# Reworking a Minibinder Against a MarR Family Regulator

The target is a MarR family transcriptional regulator from Methylobacterium, and the binder is a 79-residue minibinder.

Target sequence: MKPLSTASEPLAVHGGADEPSPALRLATFMPYRLNVLATVISEGLAQLYAERFLLDIPGWRVLATIGEFGEITAKSIGQHAHMNKVKVSRAVADLEARGWIERQQNPDDMRESFLTLTVEGQRNYREIVPLAHSYEARLRANLNEQEQQIFDLVIDKILASVSARETHEK

Starting binder sequence: MSIEEILEKFLDLLWEYGYSFKNAISYYFKEMKKLGVSYDDAEKILLNFLIFEWEISSPFEAERILNVIREVKKEVEKQ

Every structure and every binding outcome described here is a computer prediction, not a laboratory measurement.

## Trial 1: tryptophan 15 to aspartate

The first swap changes tryptophan 15, in the binder's first helix, to aspartate. Predicted affinity is far lower than for the starting design, which remains the baseline. In that design, binder Trp15 lies against target Ala74, Lys75, Lys85 and Val88. With Asp15 the model finds no reliable placement at the interface. A likely reason is that a small, charged side chain cannot replace the broad nonpolar surface of tryptophan, even with two lysines nearby.

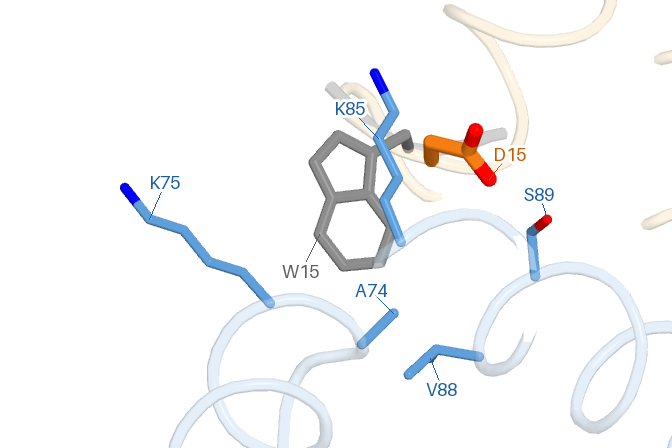
Binder tryptophan 15 to aspartate, with the old side chain gray, the new one orange and target residues, including Ala74, Lys75, Lys85 and Val88, blue. Each close-up shows one of several predicted models, with close polar atoms joined by dashes; the text follows the consensus of the predictions, so the two can differ.

## Trial 2: aspartate 12 to glutamate

Next, aspartate 12 in the binder's first helix becomes glutamate. The swap comes out ahead in the prediction and becomes the new baseline. Asp12 forms a salt bridge with target Lys85; Glu12 keeps the negative charge but has no steady target contact in the model. Elsewhere, binder Phe60 now packs against target Leu54. These contacts do not clearly explain the gain, since the swapped residue itself appears to lose a partner.

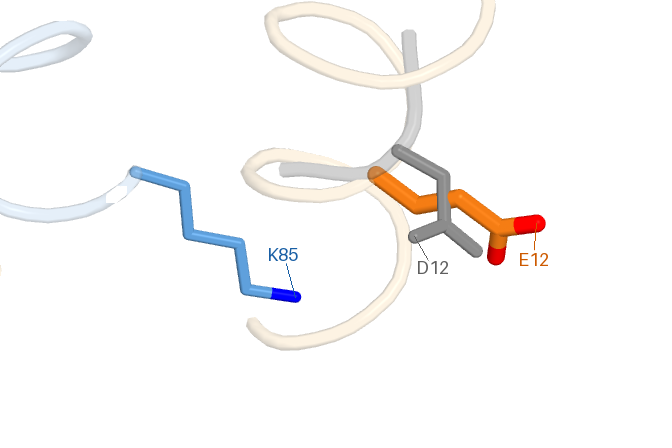
Binder aspartate 12 to glutamate, shown with target Lys85.

## Trial 3: isoleucine 65 to phenylalanine

In the binder's fourth helix, isoleucine 65 is changed to phenylalanine. The predicted effect is roughly neutral, so the baseline stays. Ile65 makes only slight contact with target Asp94, whereas Phe65 rests against both Ala93 and Asp94. The larger aromatic ring probably reaches more of the target, but here the added contact brings no clear predicted benefit.

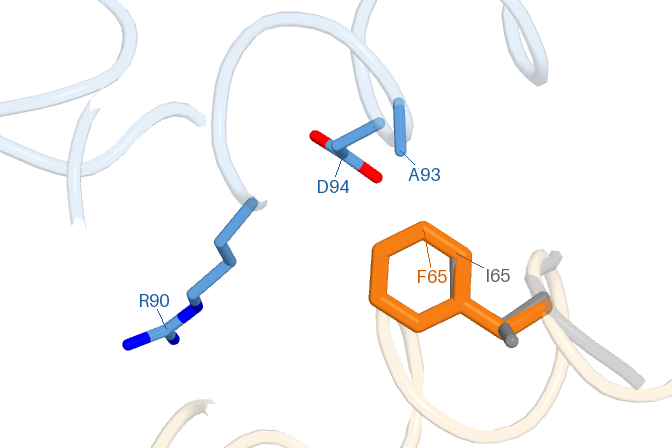
Binder isoleucine 65 to phenylalanine, shown with target Arg90, Ala93 and Asp94.

## Trial 4: glutamate 61 to leucine

Glutamate 61, also in the fourth helix, is swapped for leucine. This comes out behind in the prediction, and the baseline is kept. Glu61 forms a salt bridge with target Arg90 and packs on Asp94, despite having the like charges of Asp56 and Asp94 close by. Leu61 still packs on Arg90 and Asp94, and binder Glu55 gains a backbone hydrogen bond to Arg90. The likely cost is the lost charge pairing, which packing does not seem to repay.

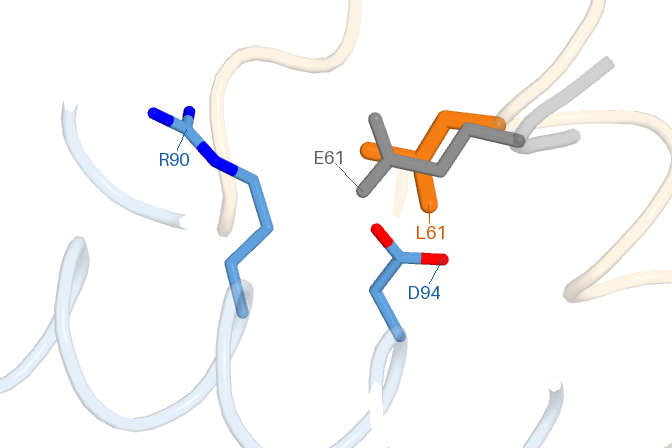
Binder glutamate 61 to leucine, shown with target Arg90 and Asp94.

## Trial 5: serine 26 to alanine

Serine 26, in the binder's second helix, becomes alanine. Predicted affinity is essentially unchanged, and the baseline stands. Neither side chain has a steady target contact, which fits the flat result. The model does lose the packing of binder Phe60 on target Leu54, but with no clear change in outcome.

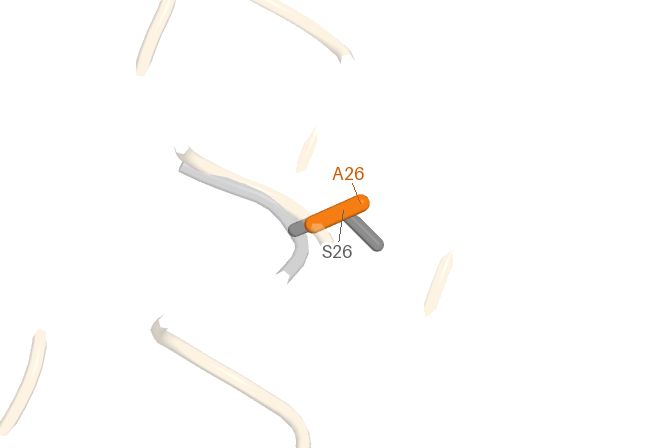
Binder serine 26 to alanine, with no target residue close enough to be drawn.

## Trial 6: glutamate 16 to lysine

This swap turns glutamate 16, in the first helix, into lysine. It is predicted to destabilize the complex severely, so the baseline is unchanged. Glu16 forms a salt bridge with target Lys75. Lys16 has no dependable modelled position at the interface. The probable problem is charge: the swap replaces an attraction to Lys75 with a repulsion.

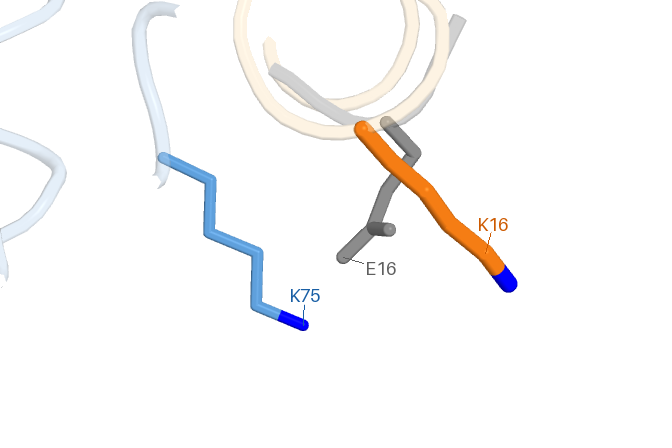
Binder glutamate 16 to lysine, shown with target Lys75.

## Trial 7: glycine 18 to glutamine, phenylalanine 21 to histidine, arginine 64 to glutamate

Three swaps are made together: glycine 18 to glutamine in the loop after the first helix, phenylalanine 21 to histidine in the second helix, and arginine 64 to glutamate in the fourth. The combination is computed to be highly unfavorable, and the baseline remains.

In the baseline, Gly18 makes backbone hydrogen bonds to target Arg103 and Ser113. Phe21 packs on Ala93 and has a backbone hydrogen bond to Glu96. Arg64 forms a salt bridge with Asp94 and packs on Arg98, despite their like charges. None of the three replacements is placed reliably. Reversing the charge at 64 would plausibly turn attraction to Asp94 into repulsion, but the trial cannot separate the three effects.

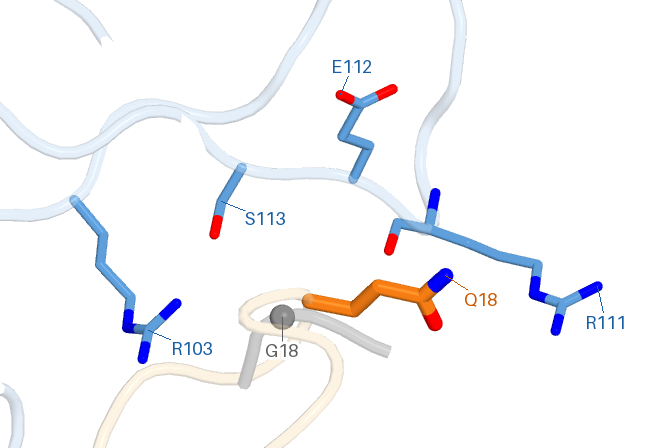
Binder glycine 18 to glutamine, laid onto the earlier design's pose, with target Arg103, Arg111, Glu112 and Ser113.

## Trial 8: glutamate 61 to lysine

Position 61 in the fourth helix is revisited, this time with glutamate changed to lysine. Predicted affinity is far lower, and the baseline is retained. Glu61 has its salt bridge with target Arg90 and its packing on Asp94; Lys61 has no trustworthy modelled placement. Lysine might have suited Asp56 and Asp94, but it also brings a positive charge towards Arg90. Together with the leucine result, this suggests that pairing with Arg90 matters more than relieving the nearby like charges.

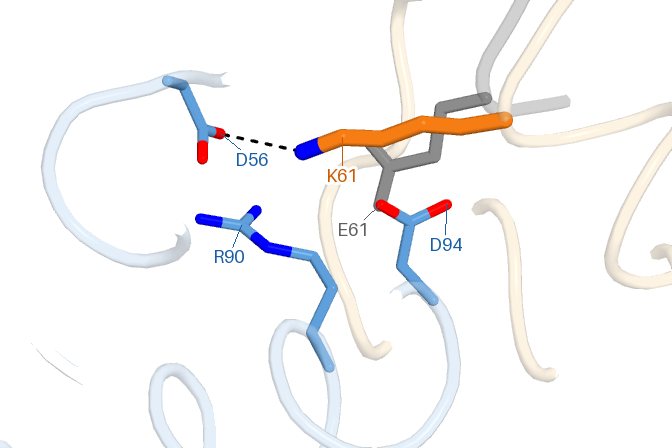
Binder glutamate 61 to lysine, shown with target Asp56, Arg90 and Asp94.

## Trial 9: glutamate 53 to lysine

Glutamate 53, in the binder's third helix, is swapped for lysine. The predicted effect is positive, and the design carrying Lys53 becomes the new baseline. Both Glu53 and Lys53 make only marginal contact with target Val86. The charge reverses, yet no new partner appears, so the contacts leave the improvement unexplained.

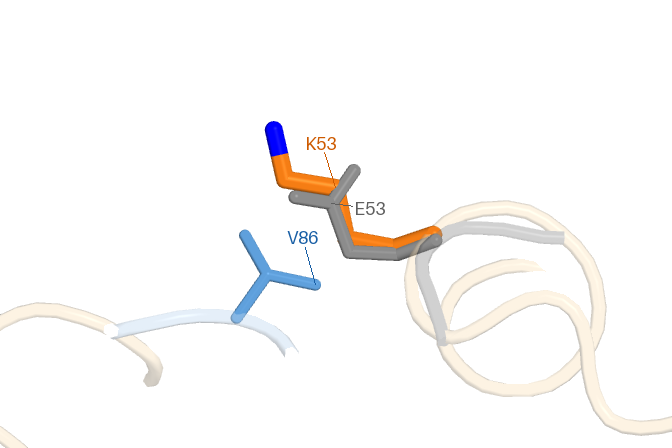
Binder glutamate 53 to lysine, shown with target Val86.

## Trial 10: phenylalanine 60 to tyrosine

At the start of the fourth helix, phenylalanine 60 becomes tyrosine. The prediction places it level with the baseline, which is not replaced. Both side chains pack on target Leu54. The shared aromatic ring probably preserves this contact, while tyrosine's added hydroxyl gains no visible partner.

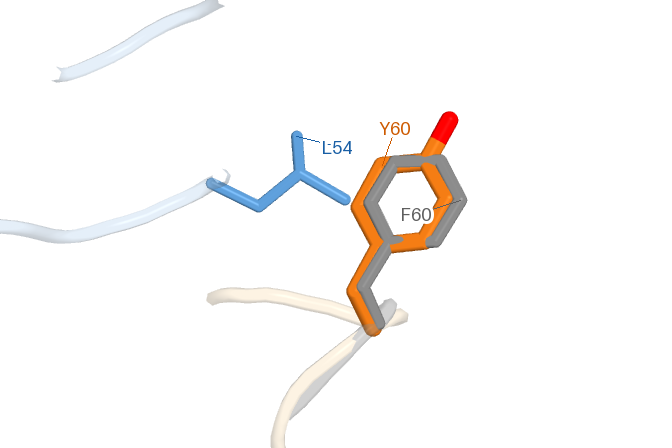
Binder phenylalanine 60 to tyrosine, shown with target Leu54.

## Trial 11: glutamate 16 to methionine, tyrosine 17 to phenylalanine, phenylalanine 21 to methionine

This trial combines glutamate 16 to methionine and tyrosine 17 to phenylalanine in the first helix with phenylalanine 21 to methionine in the second. Together they come out far behind in the prediction, leaving the baseline in place.

Glu16 pairs with target Lys75, Tyr17 packs on Arg111, and Phe21 packs on Ala93 while its backbone hydrogen-bonds to Glu96. The model places none of the new residues with confidence. Methionine 16 cannot form the salt bridge, a plausible part of the loss, but the share due to each swap is unknown.

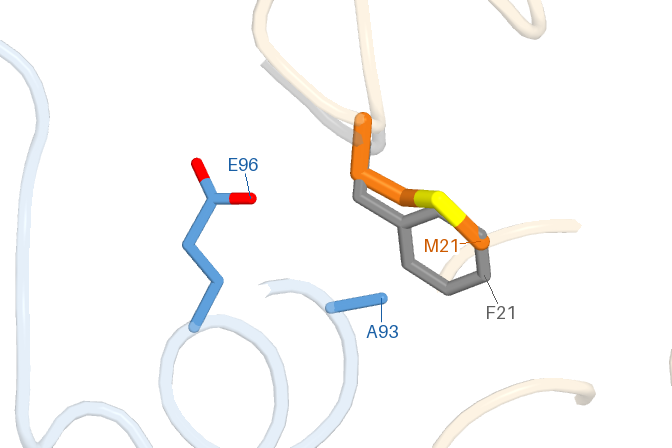
Binder phenylalanine 21 to methionine, shown with target Ala93 and Glu96.

## Trial 12: phenylalanine 21 to leucine, asparagine 48 to aspartate, isoleucine 65 to phenylalanine

Here phenylalanine 21 becomes leucine in the second helix, asparagine 48 becomes aspartate in the third, and isoleucine 65 becomes phenylalanine in the fourth. The trio is computed to be favorable and becomes the new baseline.

Leu21 packs on target Ala93, Glu96 and Ala97, where Phe21 packed on Ala93 alone, and the backbone hydrogen bond to Glu96 remains. Phe65 packs on Ala93, Asp94 and Ala97. Position 48 has no steady target contact before or after, and Gly18 loses its backbone hydrogen bond to Arg103. Wider nonpolar contact around the two alanines may help. Phenylalanine 65 alone was neutral in an earlier baseline, but the gain still cannot be assigned to any one swap.

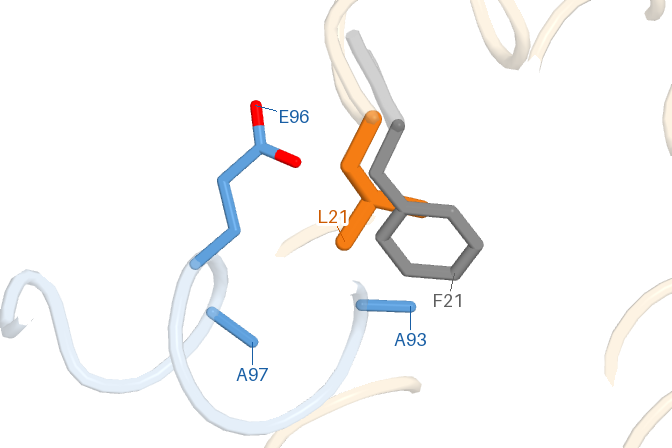
Binder phenylalanine 21 to leucine, shown with target Ala93, Glu96 and Ala97.

## Trial 13: leucine 50 to isoleucine

Leucine 50, in the third helix, is changed to isoleucine. No clear difference in affinity is predicted, and the baseline carries on. Neither residue has a steady target contact, and the two are similar in size and polarity, which fits the neutral outcome.

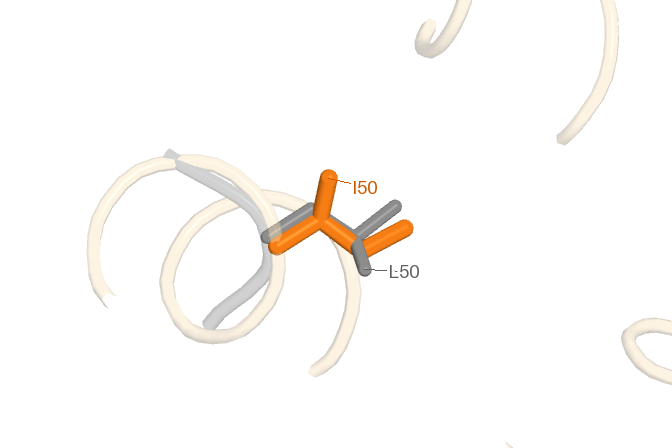
Binder leucine 50 to isoleucine, with no target residue close enough to be drawn.

## Trial 14: glycine 18 to phenylalanine, phenylalanine 65 to leucine, valine 68 to leucine

Glycine 18 in the loop becomes phenylalanine, while phenylalanine 65 and valine 68 in the fourth helix both become leucine. The combination is predicted to destabilize the complex badly, so the baseline is kept.

Gly18 has a backbone hydrogen bond to target Ser113, Phe65 packs on Ala93, Asp94 and Ala97, and Val68 packs on Ala97. The replacements have no reliable modelled positions. The bulk of phenylalanine at 18 may be hard to accommodate, but the three effects remain entangled.

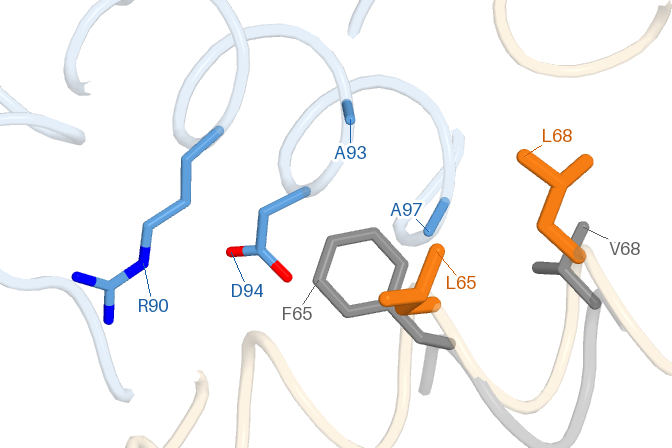
Binder phenylalanine 65 to leucine and valine 68 to leucine, laid onto the earlier design's pose, with target Arg90, Ala93, Asp94 and Ala97.

## Trial 15: isoleucine 56 to valine

Isoleucine 56, in the loop before the fourth helix, becomes valine. The predicted effect is close to nil, and the baseline holds. Both side chains only graze target Arg90, so trimming one slightly probably matters little. Binder Phe65 loses its packing on Ala97 in this model, without a clear penalty.

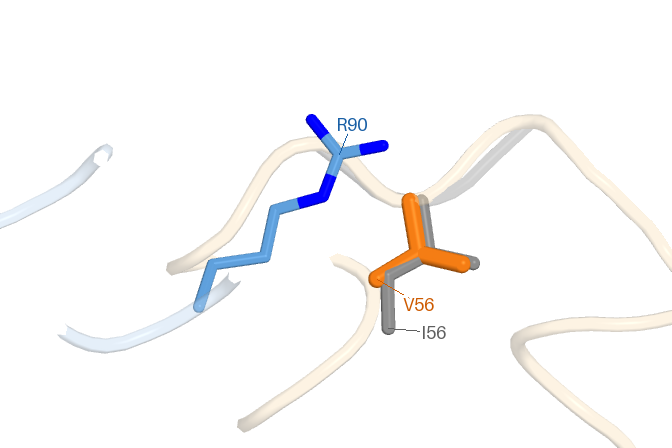
Binder isoleucine 56 to valine, shown with target Arg90.

## Trial 16: lysine 9 to methionine

Lysine 9, in the first helix, is swapped for methionine. Predicted affinity is about the same, so the baseline is not replaced. Neither side chain has a steady target contact. Binder Glu12 does gain a salt bridge with target Lys85, yet this brings no clear predicted advantage.

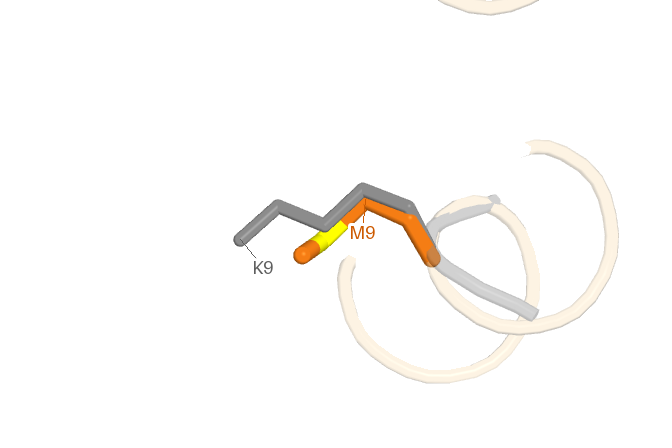
Binder lysine 9 to methionine, with no target residue close enough to be drawn.

## The final design

The overall best is the baseline set in trial 12. It carries aspartate 12 to glutamate, phenylalanine 21 to leucine, asparagine 48 to aspartate, glutamate 53 to lysine and isoleucine 65 to phenylalanine. Its predicted affinity is far higher than that of the starting design.

Final binder sequence: MSIEEILEKFLELLWEYGYSLKNAISYYFKEMKKLGVSYDDAEKILLDFLIFKWEISSPFEAERFLNVIREVKKEVEKQ

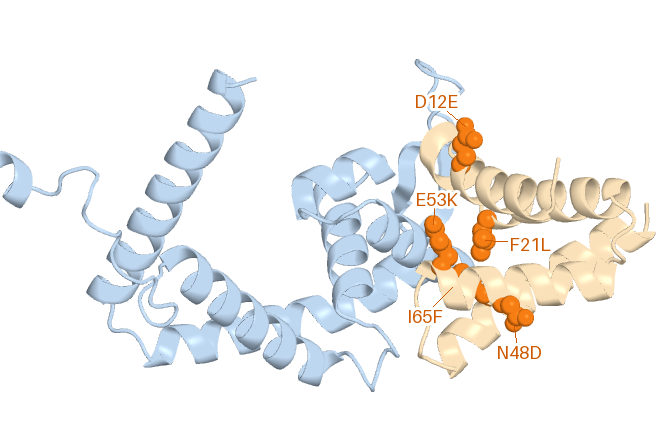
The whole final complex, with the target pale blue, the binder pale orange and the side chains that differ from the start shown as orange spheres.

## What this target wants from a binder

The predictions favor a nonpolar core flanked by well-matched charges. At binder position 15, they favor a broad aromatic side chain against target Ala74, Val88 and the neighboring lysines; aspartate fares far worse. Around target Ala93 and Ala97, leucine 21 and phenylalanine 65 work within the best combination, though their separate contributions are unresolved.

Acidic side chains suit positions 16 and 61, facing target Lys75 and Arg90. Lysine is strongly disfavored at both, and leucine at 61 also falls behind. Position 12 favors glutamate over aspartate, for reasons the contacts do not settle, as with lysine at 53. Arginine 64 pairs with target Asp94, and glycine 18 offers backbone hydrogen bonding; replacements at both appear only in failing combinations, so caution there is sensible rather than proven.

Position 60 accepts either phenylalanine or tyrosine against target Leu54. The single swaps tested at positions 9, 26, 50 and 56, which have little or no target contact, change little. Above all, the predictions advise against putting positive charge beside Lys75 or Arg90, and against giving up the tryptophan at 15.